# Designing a nanobody against 30S ribosomal protein S9

The target is 30S ribosomal protein S9 from Bacteria candidate phyla.

Target sequence: MSTVGKRKTAVARIRLFQKGKNKITVNEKDYKDYFQTEDMQGKVREPIDKMKITDKFDISILVKGGGLDAQAEATAHGIARALVKLDEEAYRKRLRKEELLTRDSRKKERKKPGLKRARKAPRWSKR

Starting nanobody, numbered sequentially along the chain: EVQLVESGGGLVQAGGSLRLSCAASGSNFSIKIMGWYRQAPGKQRVVVASITFLGRIYYSNSVKGRFTISRDNAKNTVYLQMNSLKPEDTAVYYCWLRSFSGNEYWGQGTQVTVSS

Structure prediction before any mutation:
Amino acid sequence: MSTVGKRKTAVARIRLFQKGKNKITVNEKDYKDYFQTEDMQGKVREPIDKMKITDKFDISILVKGGGLDAQAEATAHGIARALVKLDEEAYRKRLRKEELLTRDSRKKERKKPGLKRARKAPRWSKR
Amino acid sequence: EVQLVESGGGLVQAGGSLRLSCAASGSNFSIKIMGWYRQAPGKQRVVVASITFLGRIYYSNSVKGRFTISRDNAKNTVYLQMNSLKPEDTAVYYCWLRSFSGNEYWGQGTQVTVSS
Repeated sequence: MSTVGKRKTAVARIRLFQKGKNKITVNEKDYKDYFQTEDMQGKVREPIDKMKITDKFDISILVKGGGLDAQAEATAHGIARALVKLDEEAYRKRLRKEELLTRDSRKKERKKPGLKRARKAPRWSKR
Repeated sequence: EVQLVESGGGLVQAGGSLRLSCAASGSNFSIKIMGWYRQAPGKQRVVVASITFLGRIYYSNSVKGRFTISRDNAKNTVYLQMNSLKPEDTAVYYCWLRSFSGNEYWGQGTQVTVSS
């Protein structure tokens, strides 16, 4: 899962791995070694702490531009966007699975042309 | 290990209401998406409703407007308020979840019977 976070001129590129050891790195350093104040460290963790996520993610962050505080805010923004993408993916996987279950009922019908089932994965979810 | 404990099933008259709850217990996991499936006798298990960790909700068309799903992330609990119940809602209702690490868990199921 990859996203971009921004704050002023700071840009943070986030790579989030759902199967990890709770390792957070910023520019290949531990995030606490890069962001040395508790305030900046709290900003980095806030999106995960706010969701009460106890599973271990690995998060790799590449930051550039701006000052350290703006970079921490850009990182927080990028992590929050990654969590939103995970949420959207989980929702879309649910809807895609529903589409597959509907397609299974097709196997009981005759194979002749005239089946009305949608084959487009992204638009099935409202049925 | 993760345990899913459903409660709230039972026998109810048509037009009545039931509230199902499902508590997920276990160490060191977080729920990405959770919800309810049901299986009527002789039929396949089908989705009823689901809710993601950010609160995005899906309802099947057969229950939309009558059922309400909610979750309490602090308690790892999902609820299904079932109103205006119909005989066709009779089924075994299964709690289901997927963790962020990709594991799926299923409850043992609770019977809901709606008499006409």

All structures and binding effects described here are computed rather than measured.

## CDR2 at the target's acidic patch

With arginine 56 to aspartate in place, the binder is predicted to underperform the baseline, initially the starting nanobody, by a wide margin. Arg56 in CDR2 forms salt bridges with the target's Asp87 and Glu88 and lies against its Tyr91. Aspartate would bring negative charge to an already acidic patch, and the variant yields no reliable model of the complex.

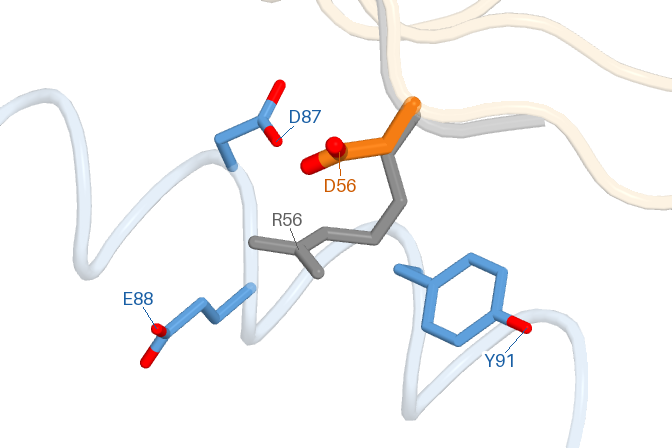
Arginine 56 to aspartate, laid onto the earlier pose near the target's Asp87, Glu88 and Tyr91, with the old side chain gray, the new one orange and target residues blue. Dashes in these pictures mark polar contacts in a single prediction; a bond that most other predictions lack is treated as absent in the text.

In the arginine 56 to tyrosine variant, the predicted interaction is greatly weakened. Again no dependable pose emerges. Tyrosine avoids charge repulsion but cannot form salt bridges, so the two variants together suggest that this site needs a positive charge. Arg56 stays.

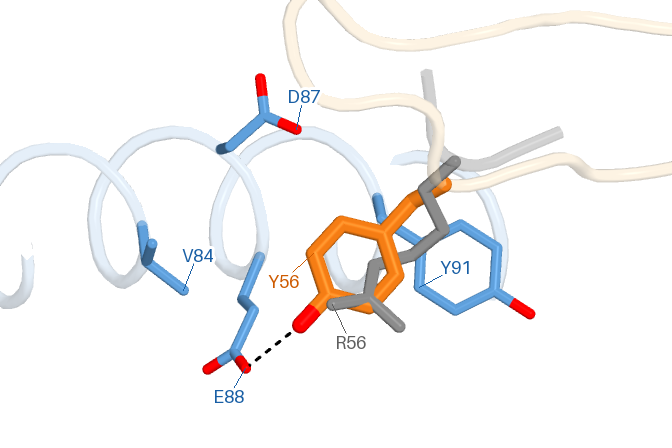
Arginine 56 to tyrosine, with the target's Val84, Asp87, Glu88 and Tyr91.

## CDR1 and CDR2 along the helical face

Predicted binding strength for the variant combining lysine 32 to leucine with serine 99 to threonine seems higher than for the baseline. Lys32 in CDR1 hydrogen-bonds to the target's Gln18 and touches its Ala90, whereas Leu32 nestles against the target's Leu86, Asp87 and Ala90, a partly nonpolar surface that plausibly suits it. Position 99 in CDR3 only grazes the target's Asp55 with either side chain.

Elsewhere, the binder's Ser30, Tyr58 and Phe100 gain hydrogen bonds, while its Leu54 and Phe100 give up some nonpolar contact. Neither substitution can be credited alone, and both enter the baseline.

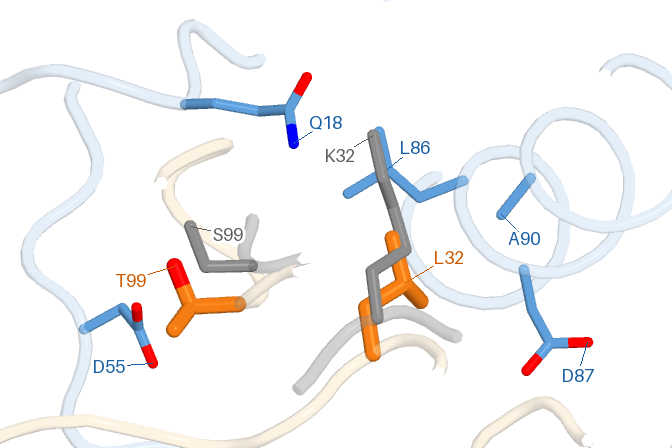
Lysine 32 to leucine and serine 99 to threonine, with the target's Gln18, Asp55, Leu86, Asp87 and Ala90.

With serine 50 to asparagine in place, the binder is expected to roughly match the baseline. Both small polar side chains at this CDR2 position merely brush the target's Arg94, so little changes. Ser50 is kept.

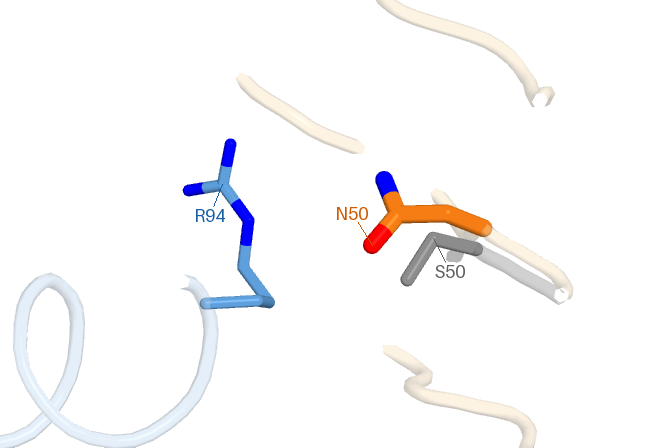
Serine 50 to asparagine, beside the target's Arg94.

In the leucine 54 to tryptophan variant, the modelled interaction is severely weakened. Leu54 in CDR2 rests against the target's Val84 and Asp87, and its backbone hydrogen-bonds to Asp87. With tryptophan, the complex cannot be modelled reliably. The double ring may be too large to fit without displacing the loop, and Leu54 remains.

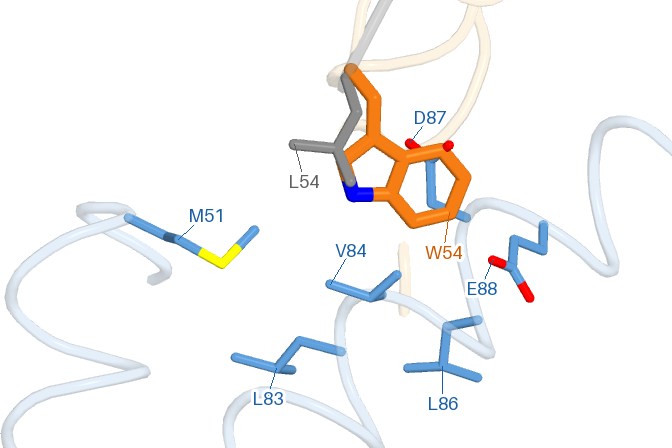
Leucine 54 to tryptophan, laid onto the earlier pose near the target's Met51, Leu83, Val84 and Asp87.

Computed binding strength for the variant pairing phenylalanine 29 to glycine with tryptophan 96 to isoleucine seems far lower than for the baseline. Phe29 in CDR1 makes a backbone hydrogen bond to the target's Thr54, whereas Gly29 only skims its Lys52. Trp96 in CDR3 leans on the target's Arg94, while Ile96 finds no lasting partner. The binder's Ser30 also loses its hold on the target's Lys52, Ile53 and Asp55 apart from any unchanged bonds. A looser CDR1, the missing ring at 96, or both could be responsible, and neither substitution is kept.

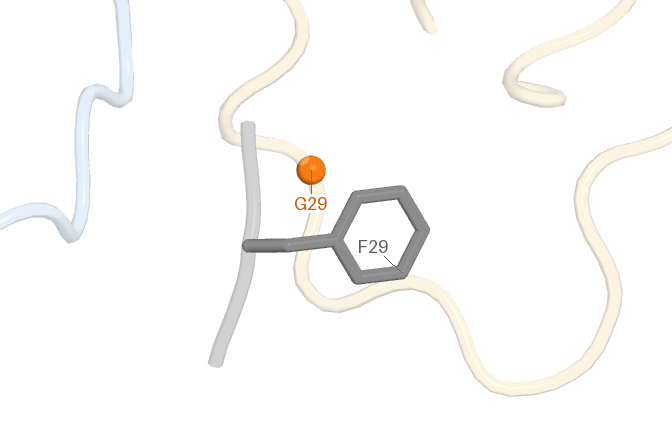
Phenylalanine 29 to glycine, with the old binder laid onto the new pose and no target residue close enough to draw.

With methionine 34 to alanine in place, the binder is predicted to outperform the baseline. Neither side chain at this CDR1 position contacts the target consistently, and the only interface change is a lost hydrogen bond between the binder's Ser30 and the target's Asp55. The contacts do not explain the gain, though an indirect effect on loop shape is possible. Ala34 joins the baseline.

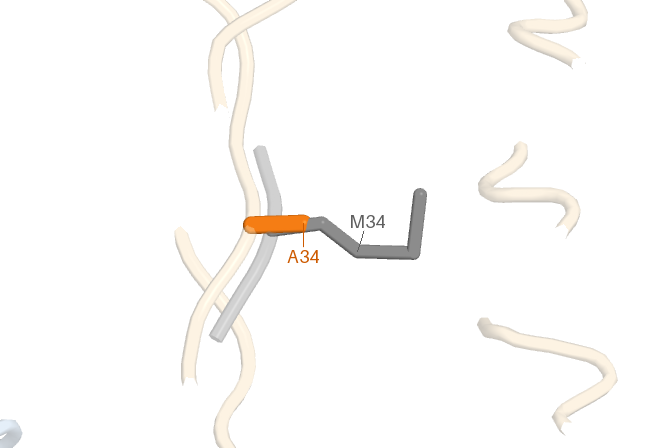
Methionine 34 to alanine, with no target residue close enough to draw.

In the variant combining serine 50 to asparagine with tyrosine 58 to tryptophan, the predicted interaction is essentially preserved. Position 50 touches the target's Arg94 before and after. Tyr58 in CDR2 covers the target's Arg94, Leu95 and Glu98, and Trp58 retains Leu95 and Glu98. This surface appears to accept a larger ring without rewarding it, and the baseline is unchanged.

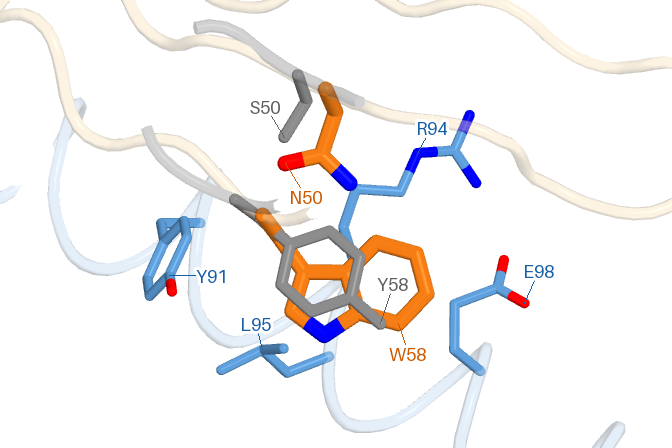
Tyrosine 58 to tryptophan and serine 50 to asparagine, with the target's Tyr91, Arg94, Leu95 and Glu98.

## CDR1 and CDR3 at the target's loops

Predicted binding strength for the phenylalanine 29 to arginine variant seems lower than for the baseline. The backbone hydrogen bond to the target's Thr54 disappears, leaving only glancing contact with Thr54 and Asp55, and the binder's Ser101 no longer rests on that aspartate. Since glycine also loses this bond, the phenyl ring may help hold the CDR1 backbone in position. Phe29 stays.

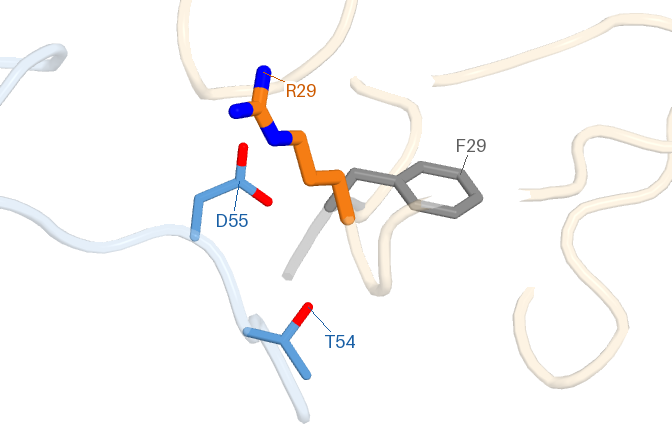
Phenylalanine 29 to arginine, near the target's Thr54 and Asp55.

With glycine 102 to leucine in place, the binder is expected to outperform the baseline. Gly102 in CDR3 has no side chain and hardly reaches the target's Gln18. Leu102 settles against that glutamine, and the neighboring Ser101 gains a backbone hydrogen bond to the target's Lys19. Added surface and a less flexible loop could both contribute. Leu102 is carried forward.

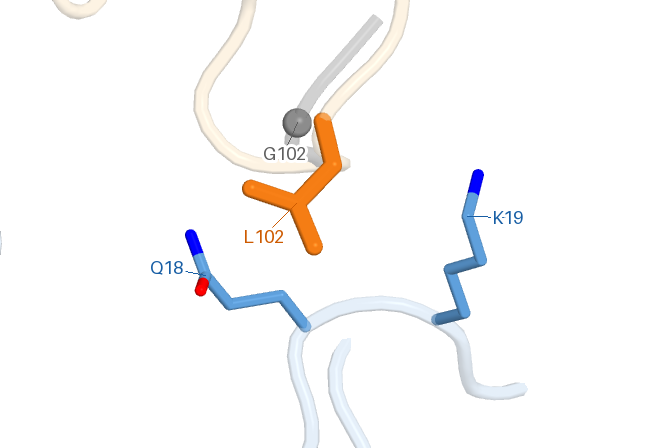
Glycine 102 to leucine, with the target's Gln18 and Lys19.

## The edges of the CDR1 and CDR2 footprint

In the variant pairing asparagine 28 to threonine with leucine 54 to phenylalanine, the modelled interaction is largely preserved. Position 28 in CDR1 stays at the fringe, near the target's Thr54. Phe54 keeps the leucine's contacts and extends to the target's Met51 and Leu83, while the binder's Phe53 reaches the target's Ile53. A single ring evidently fits where tryptophan seems not to, but more contact brings the pair no predicted advantage, and it is not adopted.

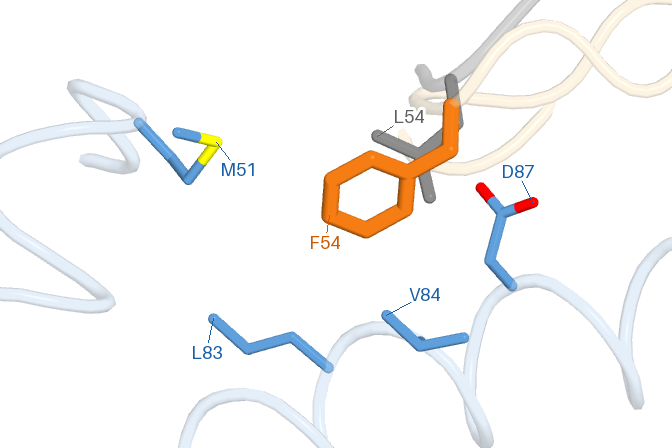
Leucine 54 to phenylalanine, with the target's Met51, Leu83, Val84 and Asp87.

Computed binding strength for serine 50 to asparagine, now on the updated baseline, seems about level with it. This time Asn50 lies against the target's Arg94 and hydrogen-bonds to it, but the binder's Tyr58 loses contact with the same arginine. One interaction may simply replace the other, and Ser50 remains.

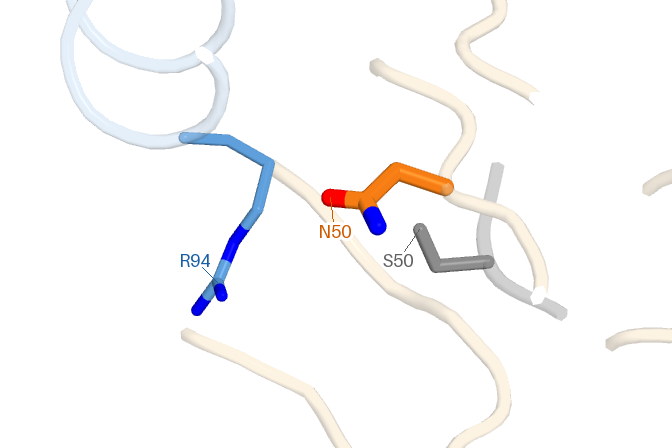
Serine 50 to asparagine on the updated baseline, beside the target's Arg94.

With tyrosine 58 to phenylalanine in place, the binder is predicted to roughly match the baseline. Removing the hydroxyl removes a hydrogen bond to the target's Glu98, yet the ring still covers the target's Arg94, Leu95 and Glu98. The hydroxyl therefore appears dispensable, although the baseline keeps Tyr58.

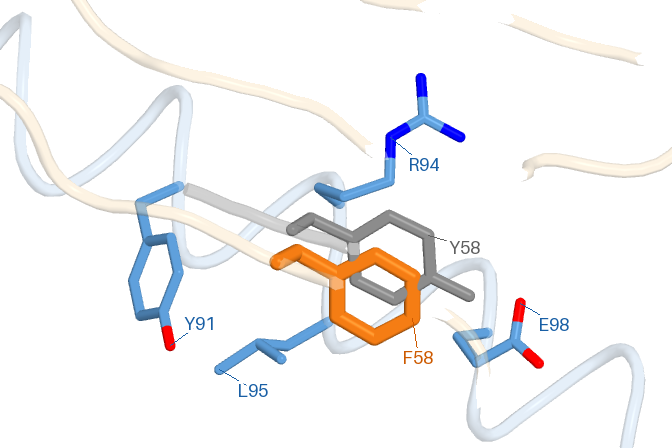
Tyrosine 58 to phenylalanine, with the target's Tyr91, Arg94, Leu95 and Glu98.

In the variant combining serine 30 to histidine with tyrosine 58 to leucine, the predicted interaction is greatly weakened. Ser30 in CDR1 hydrogen-bonds to the backbone of the target's Lys52 and Thr54, touches its Ile53, and bonds through its own backbone to the target's Asp55. His30 keeps all of this and presses more closely on that loop. Leu58 retains the target's Arg94 and Leu95 but loses its Glu98. Crowding at 30 or the missing ring at 58 could explain the drop, and both substitutions are discarded.

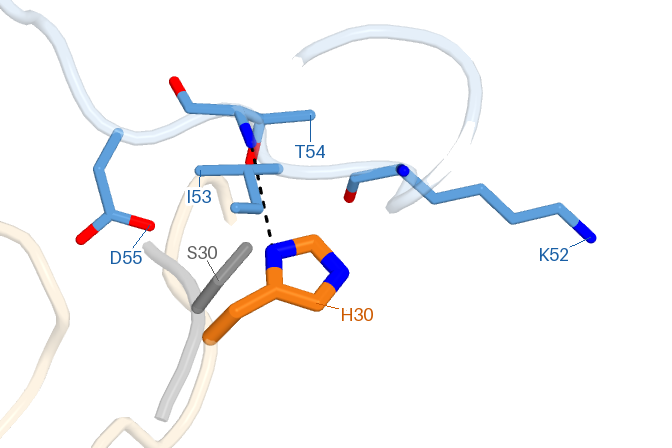
Serine 30 to histidine, with the target's Lys52, Ile53, Thr54 and Asp55.

Expected binding strength for the variant pairing asparagine 28 to histidine with isoleucine 57 to proline seems about level with the baseline. His28 trades faint contact with the target's Thr54 and Asp55 for a place against its Lys56. Position 57 in CDR2 just brushes the target's Tyr91 either way, and the binder's Arg56 loses some packing with the target's Glu88. These peripheral positions appear tolerant, and the baseline stands.

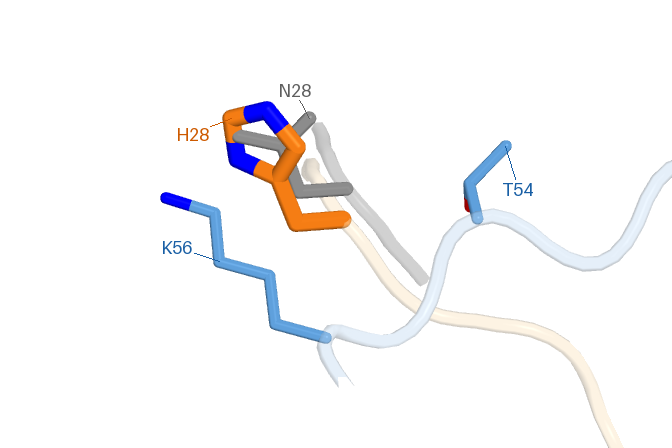
Asparagine 28 to histidine, near the target's Thr54 and Lys56.

With serine 30 to tryptophan in place, the binder is predicted to fall far short of the baseline. Trp30 reaches the target's Met51, hydrogen-bonding to its backbone, and keeps contact with its Ile53 and Asp55. However, the serine's bonds to the backbone of the target's Lys52 and Thr54 vanish, as does the bond from the binder's Ser101 to the target's Lys19. The bulky ring probably disrupts a close polar fit, and Ser30 is retained.

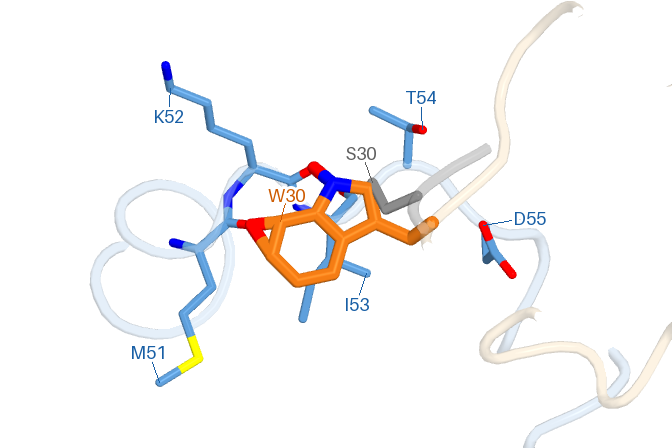
Serine 30 to tryptophan, with the target's Met51, Lys52, Ile53, Thr54 and Asp55.

In the serine 30 to phenylalanine variant, the computed interaction is weakened. Phe30 lies against the target's Lys52 and Ile53 and keeps the backbone bond to its Asp55, but a phenyl ring cannot replace the serine's side-chain hydrogen bonds. The binder's Ile33, Leu54 and Phe100 gain contacts, while its Tyr58 and Ser101 lose some. Every ring tried at 30 accompanies a decline, suggesting that small size matters along with polarity. Ser30 stays.

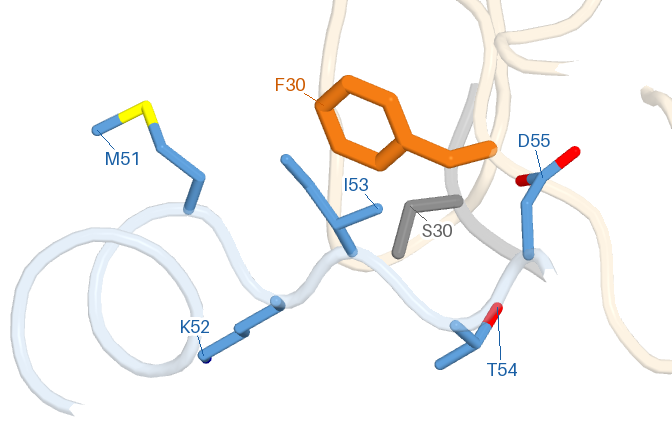
Serine 30 to phenylalanine, with the target's Met51, Lys52, Ile53, Thr54 and Asp55.

## The whole interface

The best design carries lysine 32 to leucine, methionine 34 to alanine, serine 99 to threonine and glycine 102 to leucine. It is predicted to bind far better than the starting nanobody, and its interface is modelled with confidence.

Final sequence: EVQLVESGGGLVQAGGSLRLSCAASGSNFSILIAGWYRQAPGKQRVVVASITFLGRIYYSNSVKGRFTISRDNAKNTVYLQMNSLKPEDTAVYYCWLRTFSLNEYWGQGTQVTVSS

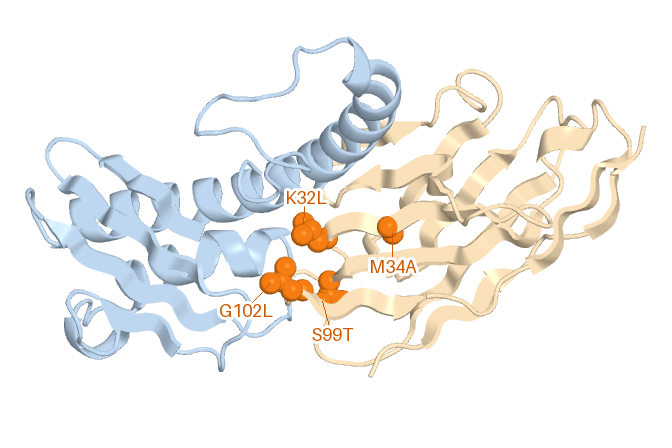
The final complex, with the target pale blue, the binder pale orange and the side chains that differ from the start as orange spheres.

On the target's helical face, the predictions favor arginine at binder position 56, paired with Asp87 and Glu88. The binder's Thr52 and the backbones of its Phe53 and Leu54 also hydrogen-bond to Asp87. Leucine or phenylalanine suits position 54, and an aromatic ring suits 58, over the target's Leu95 and Glu98.

At the target's loops, the predictions favor a small hydrogen-bonding serine at 30, supported by Phe29, and a leucine at 102 against the target's Gln18. The binder's Phe100, never varied, lies among the target's Ile53, Phe57 and Leu86. Ala34 is favored for reasons the contacts leave open, and Leu32 and Thr99 are supported only as a pair.

The predictions argue against removing the positive charge at 56, placing tryptophan at 54, replacing Phe29 with glycine or arginine, or putting a bulky ring at 30. The changes tried at 28, 50 and 57 offer little, even when they add contacts.